Substitutions in a minibinder against Hcp

The target is the type VI secretion system tube protein Hcp.

Target sequence: MSLPAYLFLYDENGVQIKGSCTALGREGAIEVMNTQHGITLPTDPHSGSMTGTRQHEPVIMSKEVDKSSPYLFDFVCSCKRLKTAIIRFYAINGAGVELEIYNITLDSVVISSVVFNHAYIPGSITPNMTEVVKLRYRGIAWNYLPGNIKKEDYWGKELEKKEEQAN

Starting binder sequence: SDLEEQRSPAGVRRMLESLIVMVRYFEAQARKGIGNSPAERQERRDAYEALRGLLARNRELLTSKSPENRRLYDQAKAATEAALAQ

Co-folded model of the target and the binder:
Amino acid sequence: MSLPAYLFLYDENGVQIKGSCTALGREGAIEVMNTQHGITLPTDPHSGSMTGTRQHEPVIMSKEVDKSSPYLFDFVCSCKRLKTAIIRFYAINGAGVELEIYNITLDSVVISSVVFNHAYIPGSITPNMTEVVKLRYRGIAWNYLPGNIKKEDYWGKELEKKEEQAN
Amino acid sequence: SDLEEQRSPAGVRRMLESLIVMVRYFEAQARKGIGNSPAERQERRDAYEALRGLLARNRELLTSKSPENRRLYDQAKAATEAALAQ
């Protein structure tokens, strides 16, 4: 059995953009049905040598339409930069308890795409109003809670320093 | 880029159509008595106010050089205002 992921969005002032989740400890989250993320290091397949720098792909998620949906569209229209996005992942342990096991924290976030999909399938119980959301970021942290393993990469912050020096 | 495509005349058209469907869906659910606790009614109203703000702040983009986009914009605005009037 799989669980949704839980997305917590915070605007430029640190104020939460609320989704419809009411689960204890996860109130105001946006429930996410799918999450895809990757980082690619270009290399030569014969030598293994680097041929470029690491490339951060957008975080791509699917969700049901909820009360957050108009805000997400507005952020695309306005090109708004959000302060933080946190994606929390849970597993069910042997006692049936849902425990957070992994999270991804994104810093300096732009919603680059929101695509609405409506599908009516007679007799189906699957959601018929969904949207795919793409988040781009300038910093990322990965936290695996069992074992307290945390890593981070602020790849876009170097660009901010260059912009500051040029001004 | 994805952002450029979403803000194109075609992307805007799809967005406006989506917003119209969203309002109509929420109103249909409300008429069926679904999602009508005090908290849920407030959440729906908050979403409609966000839609009204989106439409006002982005009017130039959303009505850009397309008679169809202007018509859809007016339709989305009318639907949102009607929902808020209830």
């Amino acid at each position: 059995m799989s669980l949704p992921a839980y997305l917590f969005l915070y605007d430029e002032n640190g104020v939460q953009i609320k989704g419809s989740c009411t689960a204890l400890g996860r109130e105001g989250a946006i429930e996410v049905m799918n999450t895809q993320h990757g980082i690619t290091l270009p290399t030569d397949p014969h030598s293994g040598s680097m041929t470029g720098t690491r490339q951060h792909e957008p975080v791509i998620m699917s969700k049901e339409v909820d009360k957050s949906s108009p805000y997400l569209f507005d952020f695309v229209c306005s090109c708004k930069r959000l302060k933080t996005a946190i994606i929390r992942f849970y597993a069910i342990n042997g006692a049936g308890v849902e425990l957070e096991i992994y999270n991804i924290t994104l810093d300096s976030v732009v919603i680059s795409s929101v695509v609405f999909n409506h599908a009516y399938i007679p007799g189906s119980i699957t959601p018929n109003m969904t949207e795919v959301v793409k988040l781009r970021y300038r910093g990322i942290a990965w936290n695996y809670l069992p074992g307290n393993i945390k890593k981070e990469d602020y790849w876009g912050k170097e660009l901010e320093k260059k912009e500051e020096q040029a001004n | 880029s994805d952002l450029e495509e979403q803000r194109s005349p075609a992307g805007v058209r799809r967005m406006l159509e989506s917003l119209i469907v969203m309002v109509r869906y929420f109103e249909a659910q409300a008429r069926k008595g679904i999602g009508n606790s005090p908290a849920e009614r407030q959440e729906r109203r908050d979403a409609y106010e966000a839609l009204r703000g989106l439409l006002a702040r982005n009017r130039e983009l959303l009505t850009s050089k397309s008679p169809e986009n202007r018509r859809l914009y007016d339709q989305a605005k009318a639907a949102t205002e009607a929902a808020l009037a209830q």

Every structure and every effect on binding described here comes from computer prediction, and none has been measured.

Q: Would phenylalanine in place of the binder's Leu19, together with methionine in place of Gln29, hurt how it sticks to the target?

A: No, it is predicted to help a great deal. The starting design has no reliable placement on Hcp, while this one settles into a defined pose. Both positions lie in the binder's second helix. Phe19 rests against the target's Phe73, and Met29 just grazes the target's Ile125. Pairing two aromatic rings is a plausible way to anchor a helix, but the substitutions arrive together, so neither can take the credit alone. This design becomes the baseline, the best so far, on which the next step builds.

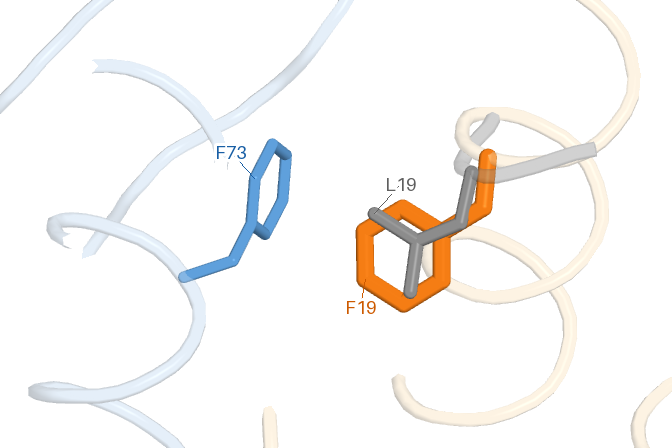
Phenylalanine in place of Leu19 beside the target's Phe73, with the old side chain in gray, the new one in orange and target residues in blue. Dashes in these pictures mark polar contacts in a single prediction; some don't hold up in repeat predictions, and the text doesn't count them.

Q: Can I order tryptophan in place of Leu61 without worrying about losing binding?

A: No, binding likely drops sharply. Leu61, in the binder's third helix, lies against the target's Cys77. With tryptophan there, no dependable pose emerges. The large, rigid double ring probably cannot fit where leucine does, so the baseline keeps Leu61.

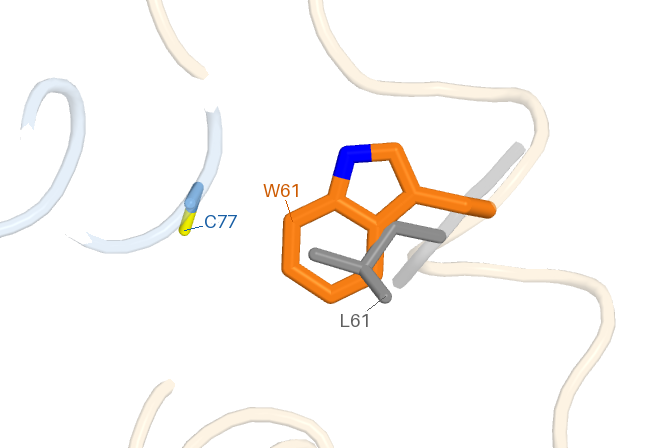
Tryptophan in place of Leu61, shown with the target's Cys77.

Q: With tryptophan in place of Phe19 and tyrosine in place of Glu43, would the binder hold on more firmly?

A: No, it is expected to hold far less firmly. In the baseline, Phe19 meets the target's Phe73, while Glu43, in the third helix, hydrogen-bonds to the target's Ser20 and lies against its Lys67. The variant has no clear placement. Tryptophan may crowd the aromatic contact, and tyrosine removes a negative charge beside a lysine. Either could be responsible, and neither is kept.

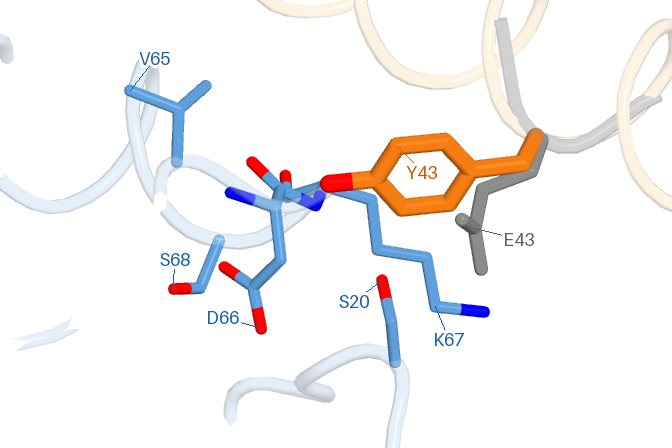
Tyrosine in place of Glu43, overlaid on the baseline pose near the target's Ser20, Asp66 and Lys67.

Q: What's the binding outcome of leucine in place of Val12?

A: A predicted improvement. Neither side chain at this second-helix position makes a consistent contact with Hcp. Elsewhere, the binder's Gln6 even loses a hydrogen bond to the target's Ser113 and its packing against Val114, so the contacts don't explain the gain. Leucine generally suits a helix better than valine does and may steady the binder's own fold. Leu12 joins the baseline.

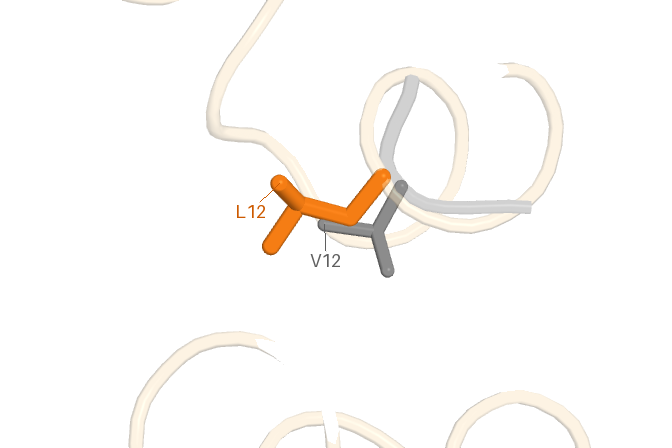
Leucine in place of Val12, with no target residue near enough to draw.

Q: Would tyrosine in place of Phe19, plus phenylalanine in place of Met22, hurt binding?

A: Yes, the pair is predicted to hurt badly. In the baseline's second helix, Phe19 touches the target's Phe73, and Met22 nestles among its Val65, Phe73 and Phe116. The variant cannot be placed with confidence. Tyrosine may push a hydroxyl into a greasy patch, or a stiff ring may fail to fit where methionine can bend. This step cannot separate the two, and the baseline stands.

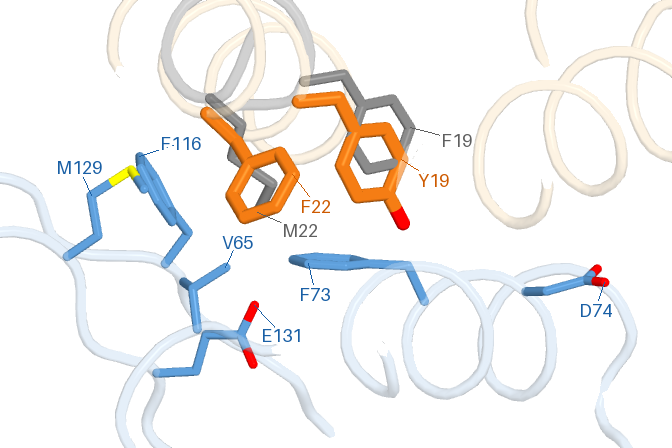
Phenylalanine in place of Met22 and tyrosine in place of Phe19, overlaid on the baseline pose near the target's Val65, Phe73 and Phe116.

Q: Is it safe for binding to order lysine in place of Ala47?

A: No, expect a large loss. Ala47, in the third helix, only brushes the target's Lys67 and Pro70, yet with lysine the binder has no settled pose. A long, positive side chain probably lacks room here and may repel Lys67. A light contact does not always mean there is space to fill. Ala47 stays.

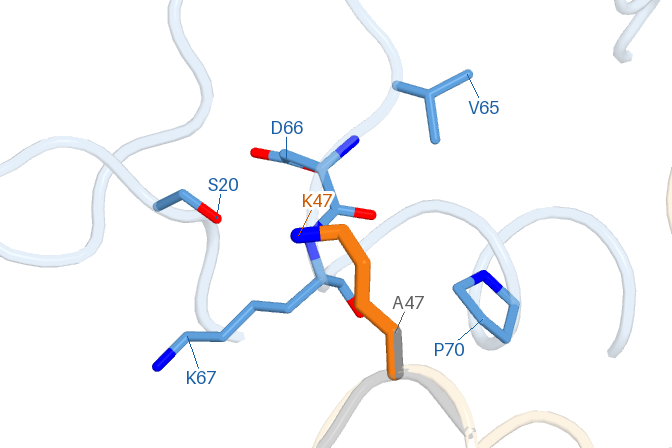
Lysine in place of Ala47, overlaid on the baseline pose near the target's Lys67 and Pro70.

Q: Would the binder grip more firmly with tyrosine in place of Asn58?

A: No, the modelled grip is much weaker. From the third helix, Asn58 hydrogen-bonds to the target's Asp74 and sits against its Cys77. With tyrosine, the pose becomes uncertain. Tyrosine can donate a hydrogen bond too, but its hydroxyl sits much farther out, so it probably overshoots Asp74 while crowding the surface. The baseline keeps Asn58.

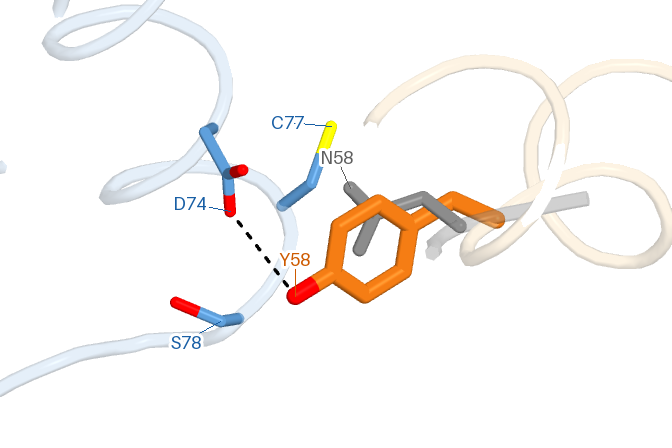
Tyrosine in place of Asn58, shown with the target's Asp74, Cys77 and Ser78.

Q: What happens to binding with proline in place of Leu54 and tyrosine in place of Leu62?

A: A large predicted reduction. Both sit in the third helix, where Leu54 covers the target's Pro70, Phe73 and Asp74, and Leu62 makes only glancing contact with its Cys77. No trustworthy pose remains. Proline is the natural suspect, since it disrupts helical hydrogen bonding and gives up leucine's reach, but tyrosine may contribute too. Both leucines stay.

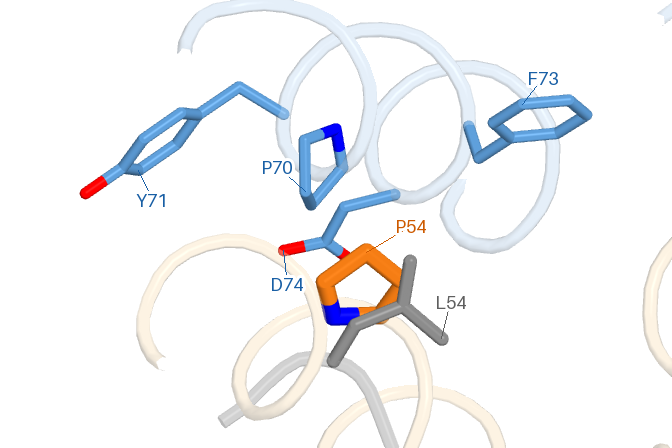
Proline in place of Leu54, overlaid on the baseline pose near the target's Pro70, Phe73 and Asp74.

Q: Would isoleucine in place of Tyr25 hurt the binder's hold?

A: No, it should help considerably. Tyr25, in the second helix, packs against the target's Met129, whereas the smaller Ile25 reaches His118 and Pro127 as well. Its neighbors gain too: the binder's Met22, Phe26 and Met29 pick up the target's Met129, Pro127 and Thr126, respectively. The binder's Leu3 loses its packing against the target's Ser112, and Val21 loses His118. Trading a long ring for a compact hydrophobic group seems to let the helix settle against the target's loop around Pro127. Ile25 enters the baseline.

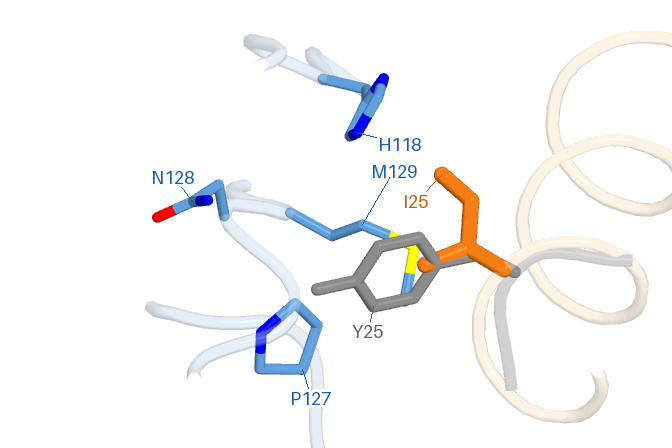
Isoleucine in place of Tyr25, shown with the target's His118, Pro127 and Met129.

Q: Can I order lysine in place of Arg57 and keep binding?

A: Yes, predicted binding holds about steady. Arg57, in the third helix, forms a salt bridge with the target's Asp74. Lysine preserves that bridge and also packs against the aspartate, which suggests that the charge matters more than the group carrying it. With no clear gain, the baseline retains Arg57.

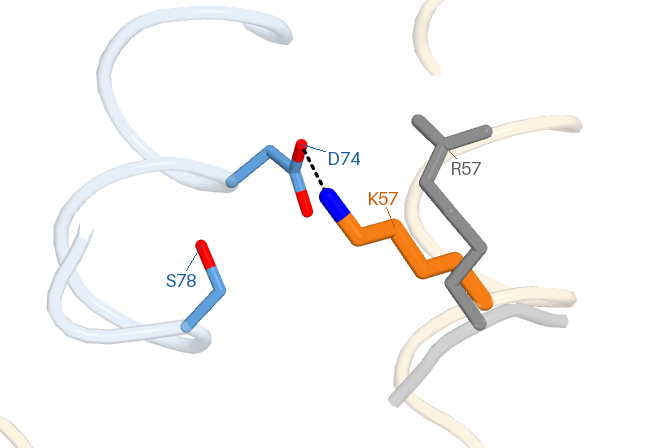
Lysine in place of Arg57, shown with the target's Asp74 and Ser78.

Q: Given phenylalanine in place of Met29, would the binder hold on more tightly?

A: No, it is expected to hold about as tightly as before. Met29, in the second helix, lies against the target's Thr126 and Pro127. Phenylalanine keeps both contacts and adds Ile125. This loop appears to accommodate either hydrophobic shape without rewarding the extra contact. Met29 stays.

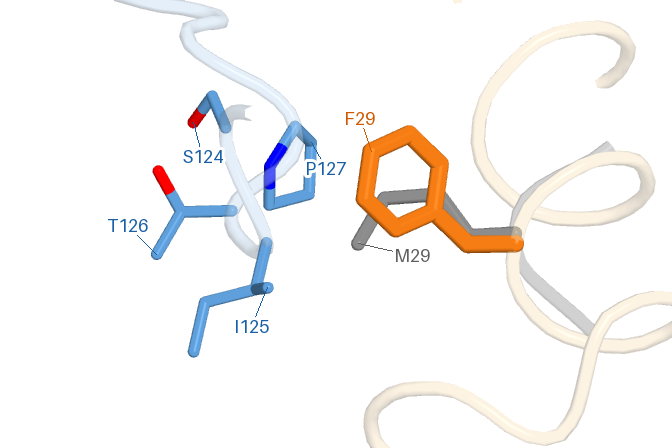
Phenylalanine in place of Met29, shown with the target's Ile125, Thr126 and Pro127.

Q: What's the binding outcome of tyrosine in place of both Asp2 and Arg7?

A: A steep predicted drop. In the binder's first helix, Asp2 touches the target's Ser112 and forms a salt bridge with its Lys134. Arg7 hydrogen-bonds to the backbone of the target's Val76 and Cys77 and lies along Val76 and Cys79. The variant finds no convincing pose. Tyrosines can supply neither the negative charge nor arginine's array of hydrogen-bond donors, though which loss matters more is unknown. Neither substitution is kept.

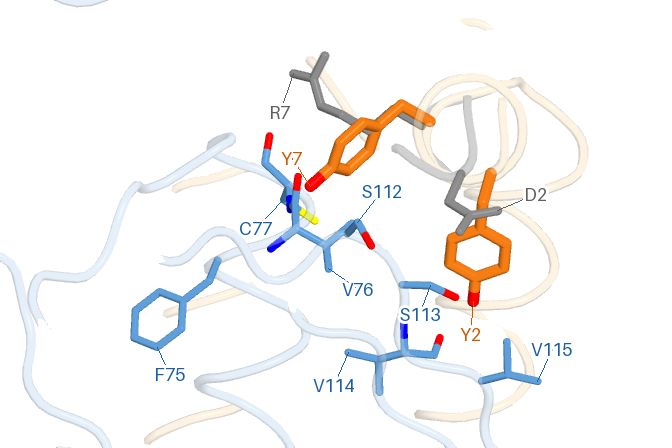
Tyrosine in place of Arg7 and Asp2, overlaid on the baseline pose near the target's Val76, Cys77 and Ser112.

Q: Would isoleucine in place of Ala50 hurt how the binder sticks?

A: Yes, it is predicted to hurt a lot. Both side chains at this third-helix position touch the target's Pro70 and Tyr71. Nearby, however, the binder's Glu43 and Asp46 lose their salt bridges to the target's Lys67, and Asp46 stops packing against it. Farther off, Gln6 regains its hydrogen bond to the target's Ser113 and Val21 its contact with His118, evidently too little to compensate. The extra bulk probably nudges the third helix out of position. Ala50 remains.

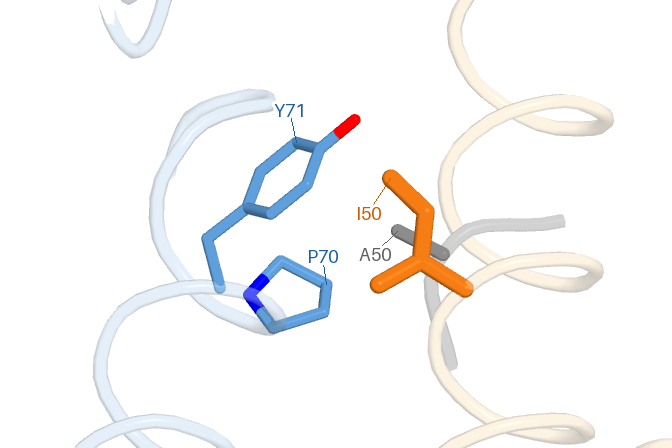
Isoleucine in place of Ala50, shown with the target's Pro70 and Tyr71.

Q: Can I order methionine in place of Gln6 without giving up binding?

A: Yes, binding is expected to stay about the same. Gln6, in the first helix, packs against the target's Val76 and Ser113 and hydrogen-bonds to the backbone of Val114. Methionine cannot make that bond but packs against all three, which may offset the loss. The baseline keeps Gln6.

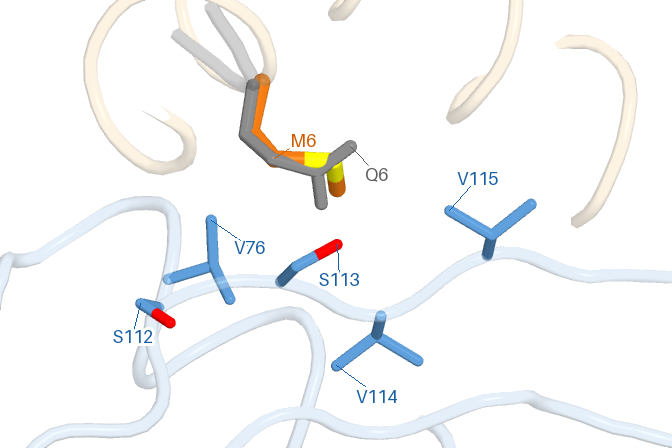
Methionine in place of Gln6, shown with the target's Val76, Ser113 and Val114.

Q: Would lysine in place of Gln6 give a firmer hold?

A: No, the predicted hold is far weaker. Glutamine's fit against the target's Val76, Ser113 and Val114 gives way to a binder with no reliable placement. Since methionine is tolerated, losing the glutamine's hydrogen bond is unlikely to be the whole cause. More plausibly, this partly enclosed spot accepts a neutral side chain but penalizes a positive charge. Gln6 stays.

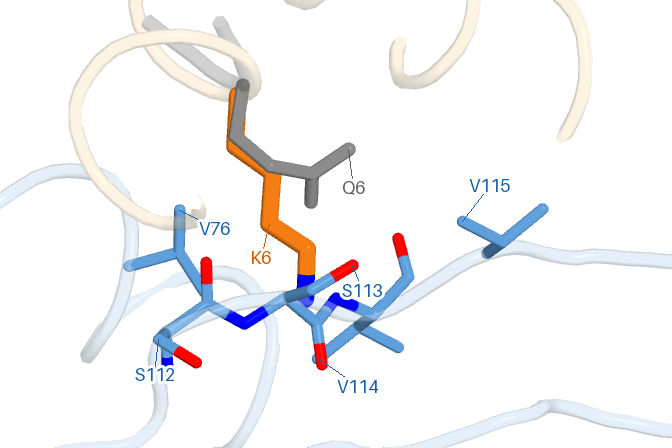
Lysine in place of Gln6, overlaid on the baseline pose near the target's Val76, Ser113 and Val114.

The best design overall is the baseline with Leu12, Phe19, Ile25 and Met29. It has a confidently modelled interface and is predicted to bind far better than the start.

Final binder sequence: SDLEEQRSPAGLRRMLESFIVMVRIFEAMARKGIGNSPAERQERRDAYEALRGLLARNRELLTSKSPENRRLYDQAKAATEAALAQ

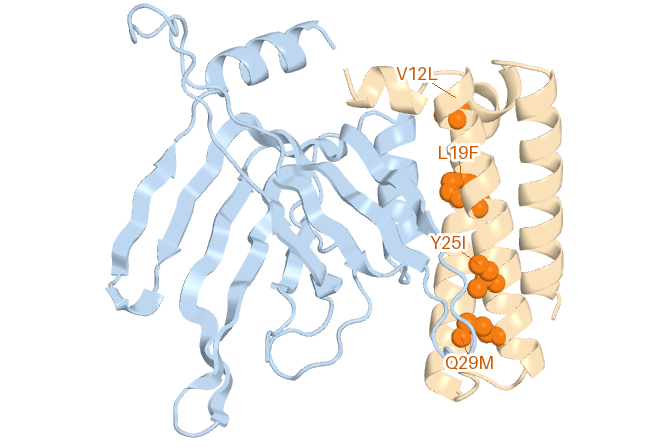
The final complex, with the target in pale blue, the binder in pale orange and the side chains that differ from the start as orange spheres.

Against Hcp, the predictions favor a well-fitted hydrophobic center. The binder's Met15, Phe19, Met22 and Leu54 gather around the target's Phe73, and Leu61 covers its Cys77. Toward the target's Pro127 loop, binder position 25 does best with compact isoleucine, while 29 accepts methionine or phenylalanine. Away from the interface, leucine is preferred to valine at 12.

Around that center, the modelled interface relies on matched polar groups. The binder's Glu43 and Asp46 face the target's Lys67, and Asp2 faces Lys134. A positive side chain at 57 and a short hydrogen-bond donor at 58 meet the target's Asp74. Arg7 bonds to the target's backbone, and position 6 suits neutral glutamine or methionine.

The predictions argue against lysine at binder positions 6 or 47, extra bulk at 50, and large rings at 58 or 61. Proline at 54 and the larger or more polar rings tried at 2, 7, 19, 22, 43 and 62 also deserve caution, though each appears only as part of a pair.